Engineer: The target is phosphohistidine phosphatase SixA from Coriobacteriales: MVQTLVLVRHGDAERRGPEGDRSRRLTPGGLETLQKTYPRAFAPLRGVAGLELWSSPAVRALQTAEVVADALGVDRADIRQIPCLYDQDDRAFLDELEACPAQTLVAVGHVPFMRDLAARLAQASGPFPKGQVMAVSWDEGRPWPCGGRVLWTVTP

The starting minibinder, 69 residues long, is: MILYINPPGKIVQIPYESDEEGERILKENFDITLEELEKLIAESGSWVPVIDKKGKPVRLYIADEDENV

Predicted starting complex, target first:
């Protein structure tokens, strides 16, 4: 059962992609910002056994997840593409979380979805800026799903 | 501005440049006004569930192009 969920909004992206919305890439500046920030942001999670890294299949999210994987020392090939992160489907995402055997999960996705999850799961209000990382925990017997506690955030 | 239409399994983006254009797009497909949709988004910060004119549930969202949805 997931005990720590790390929410990540993809970094700054181009307005258009060559093959439509899913193909929109990170801007060069957006990618650079994540590369400068994420090694330190993800340092607390390095070496966590059984950590899973999930991403929306959108290119901008996958590029963000690749920076996360590098920062964690996780193989990029182990990034799992999760369609409901792109669809921003909270019921489907919560079902996936409940079926996940990992205790620590990093999920890279989009707004408004990441903002909604932060607010609903942990009562964390705010805009959820591009590239923001927010760790939410259900430690100490906290009620699932809406009793989550924000452990830390990093905004690039 | 972009109107996002989220039927199950996909997201469709429809850019519009004026309120008149946005209102026309909404009236052709939904029973919600642009003003109502904007108000609901401002209040919730999230997708707005609606039923399209074919009776299918979808979700709507509006954002500036720079929001990077």
């Amino acid at each position: 059962m997931v005990q720590t969920l790390v929410l990540v909004r993809h970094g700054d992206a181009e307005r258009r992609g060559p093959e439509g919305d899913r193909s929109r890439r990170l801007t060069p500046g957006g990618l650079e910002t994540l590369q400068k920030t994420y090694p330190r942001a993800f340092a607390p999670l390095r070496g966590v056994a059984g950590l899973e890294l999930w991403s929306s299949p959108a290119v901008r999210a996958l590029q963000t997840a690749e920076v996360v994987a590098d920062a964690l020392g996780v193989d990029r090939a182990d990034i799992r593409q999760i369609p409901c992160l792109y669809d921003q489907d909270d019921r489907a995402f919560l079902d996936e979380l409940e079926a996940c055997p990992a205790q620590t999960l990093v999920a890279v996705g989009h707004v408004p979805f990441m903002r909604d999850l932060a607010a609903r799961l942990a009562q964390a209000s705010g805009p959820f800026p591009k590239g923001q990382v927010m760790a939410v925990s259900w430690d100490e017997g906290r009620p699932w799903p809406c009793g989550g506690r924000v452990l830390w955030t990093v905004t690039p | 501005m972009i109107l996002y239409i989220n039927p199950p399994g996909k997201i469709v983006q429809i850019p519009y440049e004026s309120d008149e254009e946005g209102e026309r797009i909404l009236k052709e497909n939904f029973d919600i006004t642009l003003e109502e949709l904007e108000k609901l988004i401002a209040e919730s910060g999230s997708w707005v569930p609606v039923i399209d004119k074919k009776g299918k549930p979808v979700r709507l969202y509006i954002a500036d192009e720079d929001e990077n949805v």

Where does it sit?

Analyst: Its acidic tail lies among target R9, R15, R24, R60, R115 and K130, while its strands and a loop meet target D21, D87, Q88, P112 and D116. Every structure and every gain, loss or tie here is computed, not measured.

Engineer: Is E65D, in the binder's tail, predicted to strengthen or weaken binding?

Analyst: Neither; predicted binding stays about the same. The shorter acid loses the salt bridge to target R15, but binder E67 gains one to target R9, which may compensate. The start remains the running best.

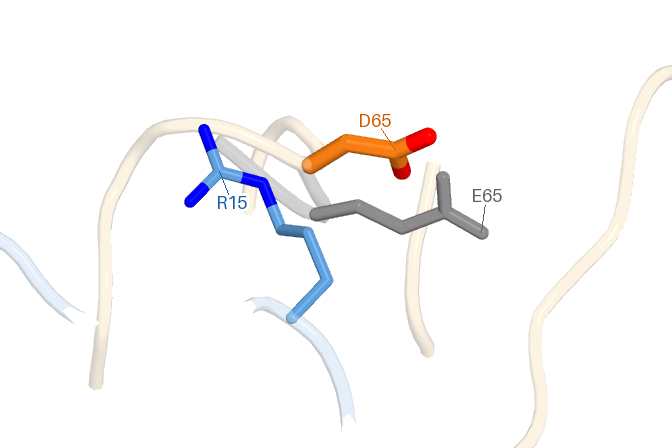
E65D beside target R15, with the old side chain gray, the new one orange and target residues blue. In every panel, a dashed line is a polar contact in that particular model; the discussion ignores those that don't recur across predictions.

Engineer: Do K10L, R59K and V69Y together improve or spoil binding?

Analyst: They spoil it badly in the prediction, leaving no reliable placement. Binder R59 normally hydrogen-bonds to the backbone of target D87 and Q88, and V69's backbone to target R24 and R60. Tyrosine may crowd the tail's tip, but no replacement is isolated.

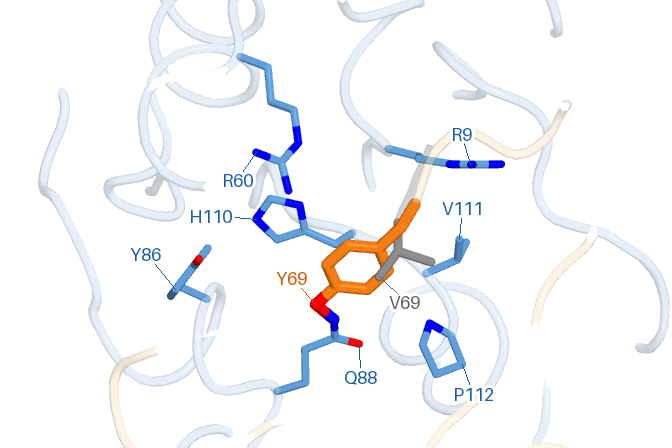
V69Y near target R60, H110 and V111.

Engineer: Rate R59A, E65M and N68S for affinity.

Analyst: Strongly negative, by prediction, with no dependable pose. Alanine cannot make R59's side-chain bonds, methionine cannot form a salt bridge with target R15, and serine shortens a residue lying against target A13 and K130. The blame cannot be divided.

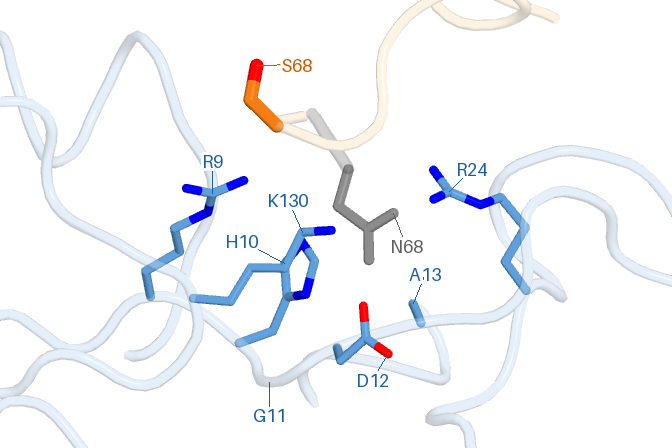
N68S near target H10, A13 and K130.

Engineer: Which way would V69E move binding?

Analyst: Far downward, in the model, and the pose becomes uncertain. Valine's hydrogen bonds use its backbone, so they don't explain this. Despite the arginines nearby, the spot may suit a compact nonpolar side chain.

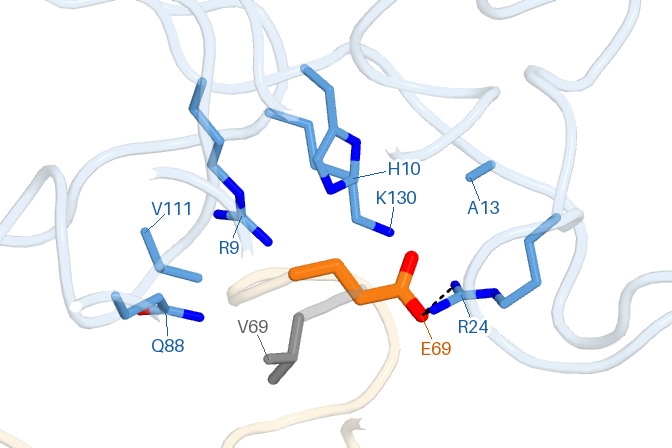
V69E near target R24, Q88 and V111.

Engineer: Does S46Y, in the binder's loop, strengthen or weaken binding?

Analyst: It is predicted to strengthen it. Serine's hydrogen bond to target D116 gives way to a ring resting against target P112, F113 and D116, probably covering more nonpolar surface. Binder N6 also gains a bond to target D87's backbone. This becomes the running best.

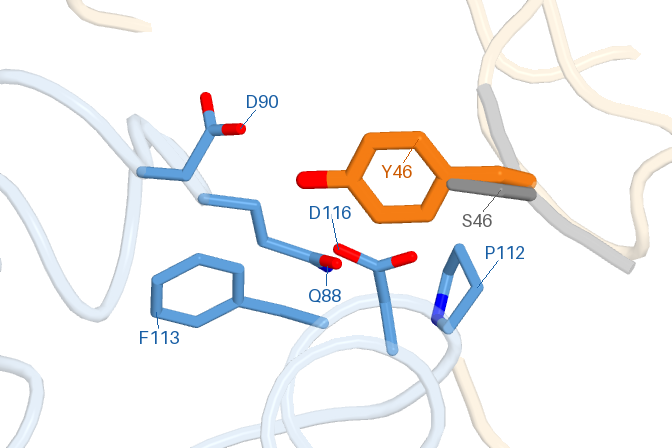
S46Y beside target P112, F113 and D116.

Engineer: Do G9A, D66E and E67P improve or spoil it?

Analyst: They are predicted to spoil it severely, with no settled pose. Proline removes the acid that pairs E67 with target R115 and restricts the tail's backbone. That is plausible harm, though changing loop G9 or lengthening D66 could also matter.

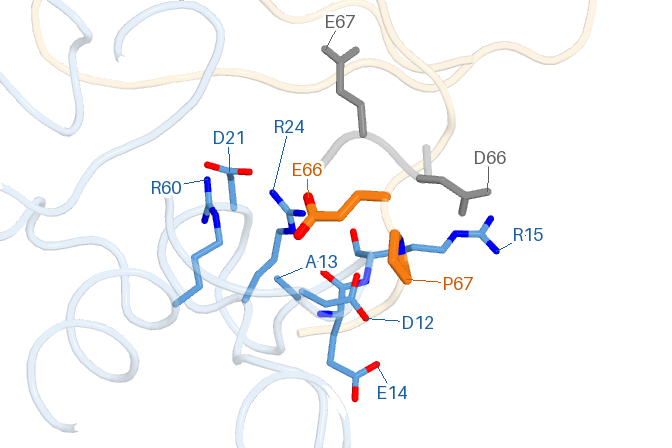
E67P and D66E laid onto the earlier pose, near target R15, R24 and R60.

Engineer: How do I11E, Q13N and E65A rate?

Analyst: Very negative for predicted affinity; the binder cannot be placed reliably. The mutant charges a strand residue resting on target Y86, shortens the partner of target D21 and removes the acid facing target R15. Any could contribute.

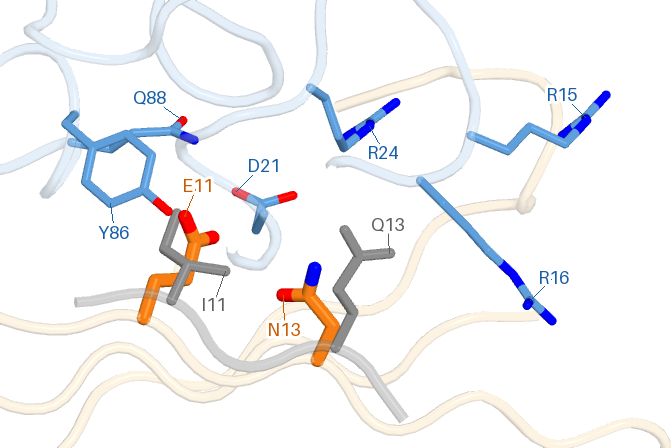
I11E and Q13N near target D21 and Y86.

Engineer: In what direction do K10E, Q13S and N68S move binding?

Analyst: Upward, in the prediction, making a new running best. Binder S13 only grazes target D21, and S68 keeps just its backbone bond to target R9. The tail rearranges, with E65 now bonding to target K130 and D66 to target R9. These contacts don't explain the gain or single out a replacement.

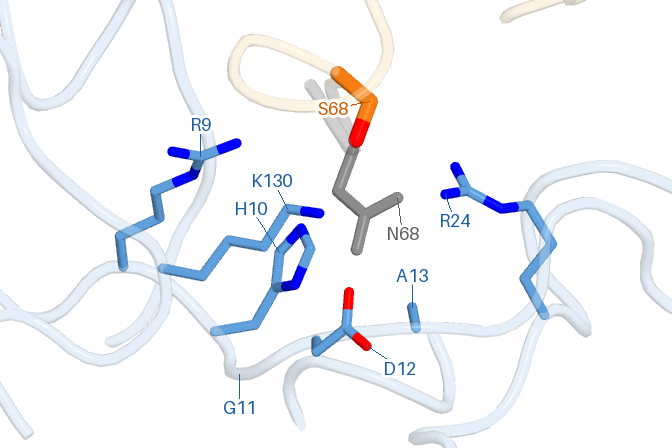
N68S near target R9, H10 and A13.

Engineer: Do R59V and S68D strengthen or weaken it?

Analyst: They are predicted to weaken it greatly. Valine loses the bonds to the backbone of target D87 and Q88. Binder D68 gains a salt bridge with target R24 but sits close to the like-charged target D12. Either the lost bonds or the repulsion could outweigh the gains.

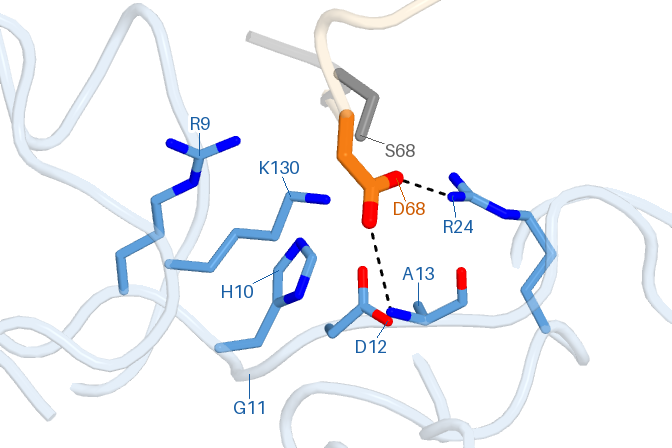
S68D near target D12, R24 and K130.

Engineer: Do E10K, I11F and E67A improve or spoil binding?

Analyst: They spoil predicted binding badly, and no pose is trustworthy. Alanine cannot pair with target R115, phenylalanine adds bulk where isoleucine meets target D21 and Y86, and position 10 reverses charge. Their effects are inseparable.

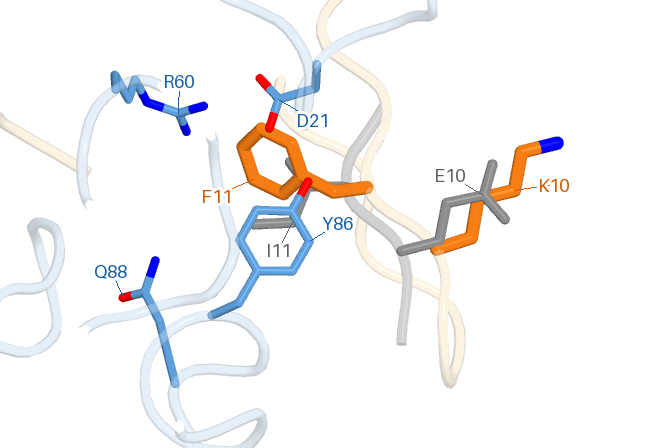
I11F and E10K laid onto the earlier pose, near target D21 and Y86.

Engineer: Rate N6Y, Y46F and E65S.

Analyst: Heavily negative, as modelled, with the placement in doubt. Phenylalanine lacks the hydroxyl with which Y46 can bond to target Q88's backbone, serine lacks the charge for target R15, and tyrosine adds bulk near target D87. This doesn't establish that the hydroxyl is essential.

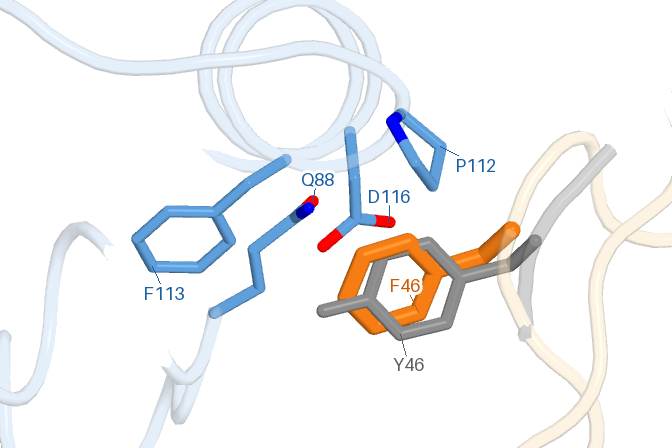
Y46F beside target Q88, P112 and F113.

Engineer: Which way does R59K alone move binding?

Analyst: Predicted binding stays about where it is. Lysine keeps the bonds to the backbone of target D87 and Q88, suggesting that either long, basic donor serves on this strand. The running best keeps arginine.

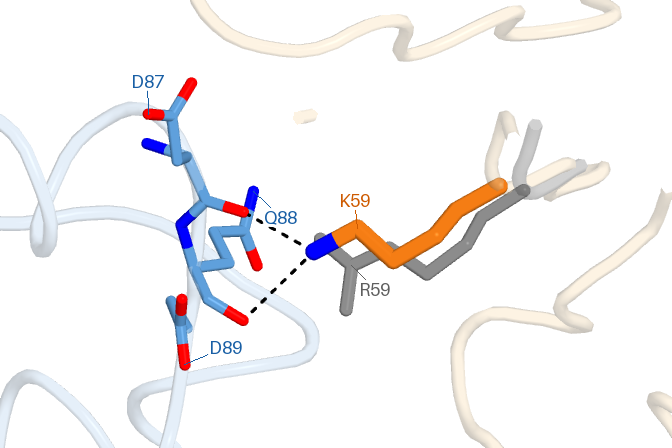
R59K beside target D87 and Q88.

Engineer: Do S13Y, P15W and W47S strengthen or weaken binding?

Analyst: They are predicted to weaken it sharply, leaving no credible pose. Binder W47 normally lies against target Q88 and P112 and hydrogen-bonds to Q88. Serine cannot fill that space, though two large rings added to the strand near target D21 and R15 might also interfere.

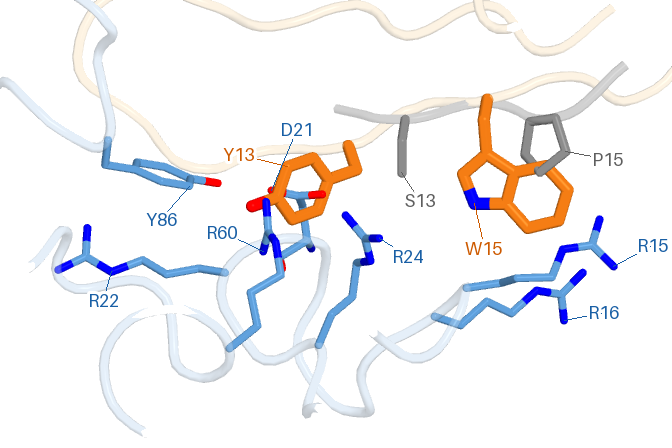
S13Y and P15W laid onto the earlier pose, near target R15 and D21.

Engineer: Do P7I and E67D improve or spoil it?

Analyst: They improve it greatly in the prediction, giving a new running best. Binder D67 retains the salt bridge to target R115, and I7 only brushes target D87. Binder N6 regains its bond to target D87, and G9 gains one to target R22. The strand and following loop may settle better, but neither replacement is tested alone.

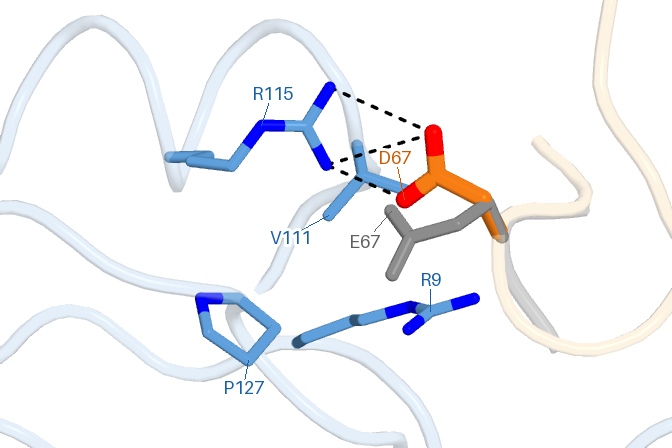
E67D near target R9 and R115.

Engineer: How does Y46H rate?

Analyst: Negative for predicted affinity. Histidine finds a hydrogen bond to target R120 but gives up the bond to target Q88 and the packing against P112, F113 and D116. A smaller, more polar ring apparently covers this patch less well.

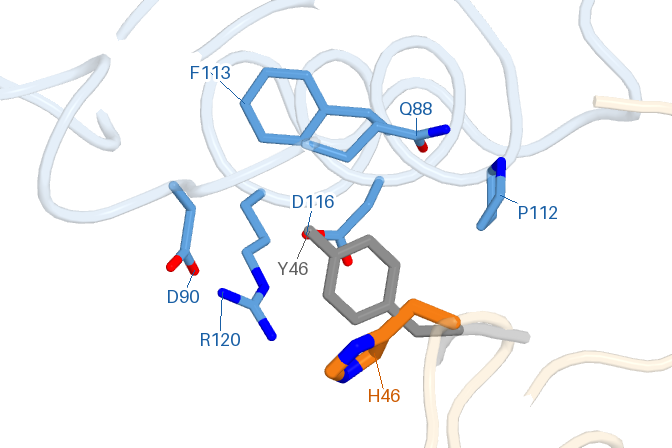
Y46H near target P112, F113 and R120.

Engineer: Where do I11G and E65D take binding?

Analyst: Nowhere much, by prediction, so the running best stands. Glycine loses the backbone bond and packing with target Y86, while binder S13 picks up target D21, perhaps compensating. This time D65 keeps the links to target R15 and K130.

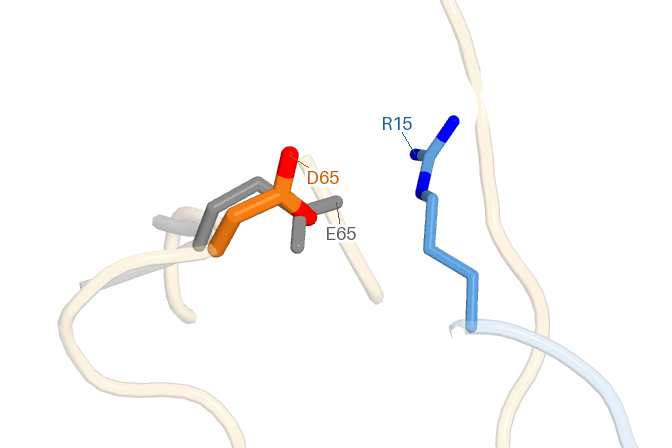
E65D beside target R15.

Engineer: Do R59Y, E65D and V69S strengthen or weaken it?

Analyst: They are predicted to weaken it drastically, with no assured pose. E65D is tolerated in other mutants, so suspicion falls on losing the basic donor to target D87 and Q88, or on making the terminal valine polar.

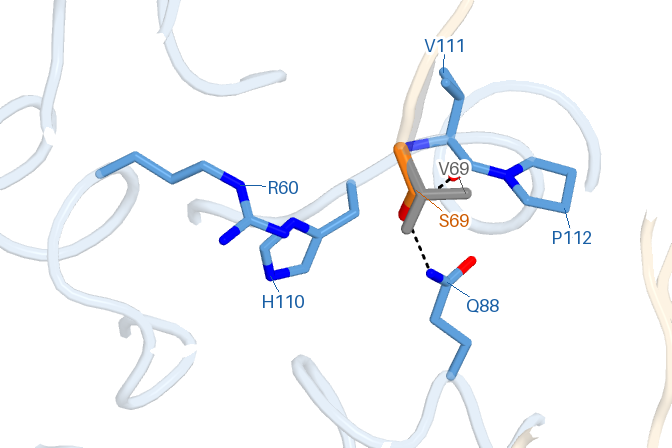
V69S near target R60, H110 and V111.

Engineer: Do P8A, Y46I and D66H improve or spoil binding?

Analyst: They spoil it, in the model. Binder A8 still skims target D87, and H66 keeps the backbone bond to target R9. Isoleucine retains only target D116 among tyrosine's partners, a likely but unisolated cause. A new salt bridge from binder R59 to target D87 doesn't rescue the mutant.

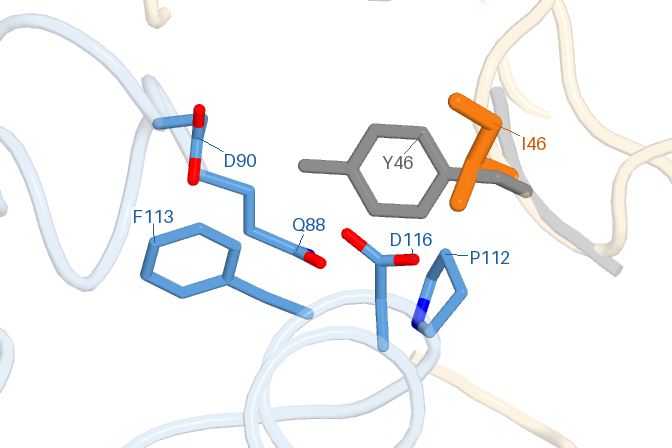
Y46I near target P112, F113 and D116.

Engineer: Which design comes out best overall?

Analyst: The one carrying P7I, K10E, Q13S, S46Y, E67D and N68S, predicted to bind far better than the start, with a confidently modelled interface: MILYINIPGEIVSIPYESDEEGERILKENFDITLEELEKLIAESGYWVPVIDKKGKPVRLYIADEDDSV

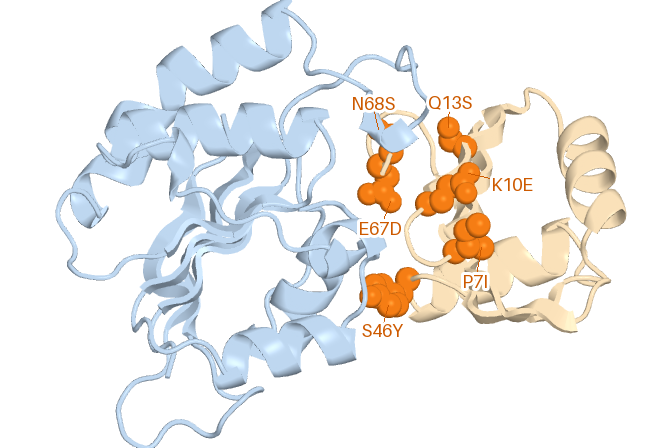
The final complex, target pale blue and binder pale orange, with side chains that differ from the start as orange spheres.

Engineer: What does this target want from a binder?

Analyst: The predictions favor aromatic cover around target P112, supplied by binder Y46, W47 and Y61, with Y46 the only gain traced to a single replacement. They favor arginine or lysine at binder position 59 for the backbone of target D87 and Q88. They also favor a tail with acids at 65 and 67, facing target R15 and R115, and backbone bonds to target R9, R24, R60 and K130, ending in valine. Isoleucine at 7 and aspartate at 67 are favored as a pair.

The clearest things to avoid are glutamate at 69 and histidine at 46. Losing the basic residue at 59, the tryptophan at 47 or either of those two acids also accompanies large predicted losses, though only in combined mutants.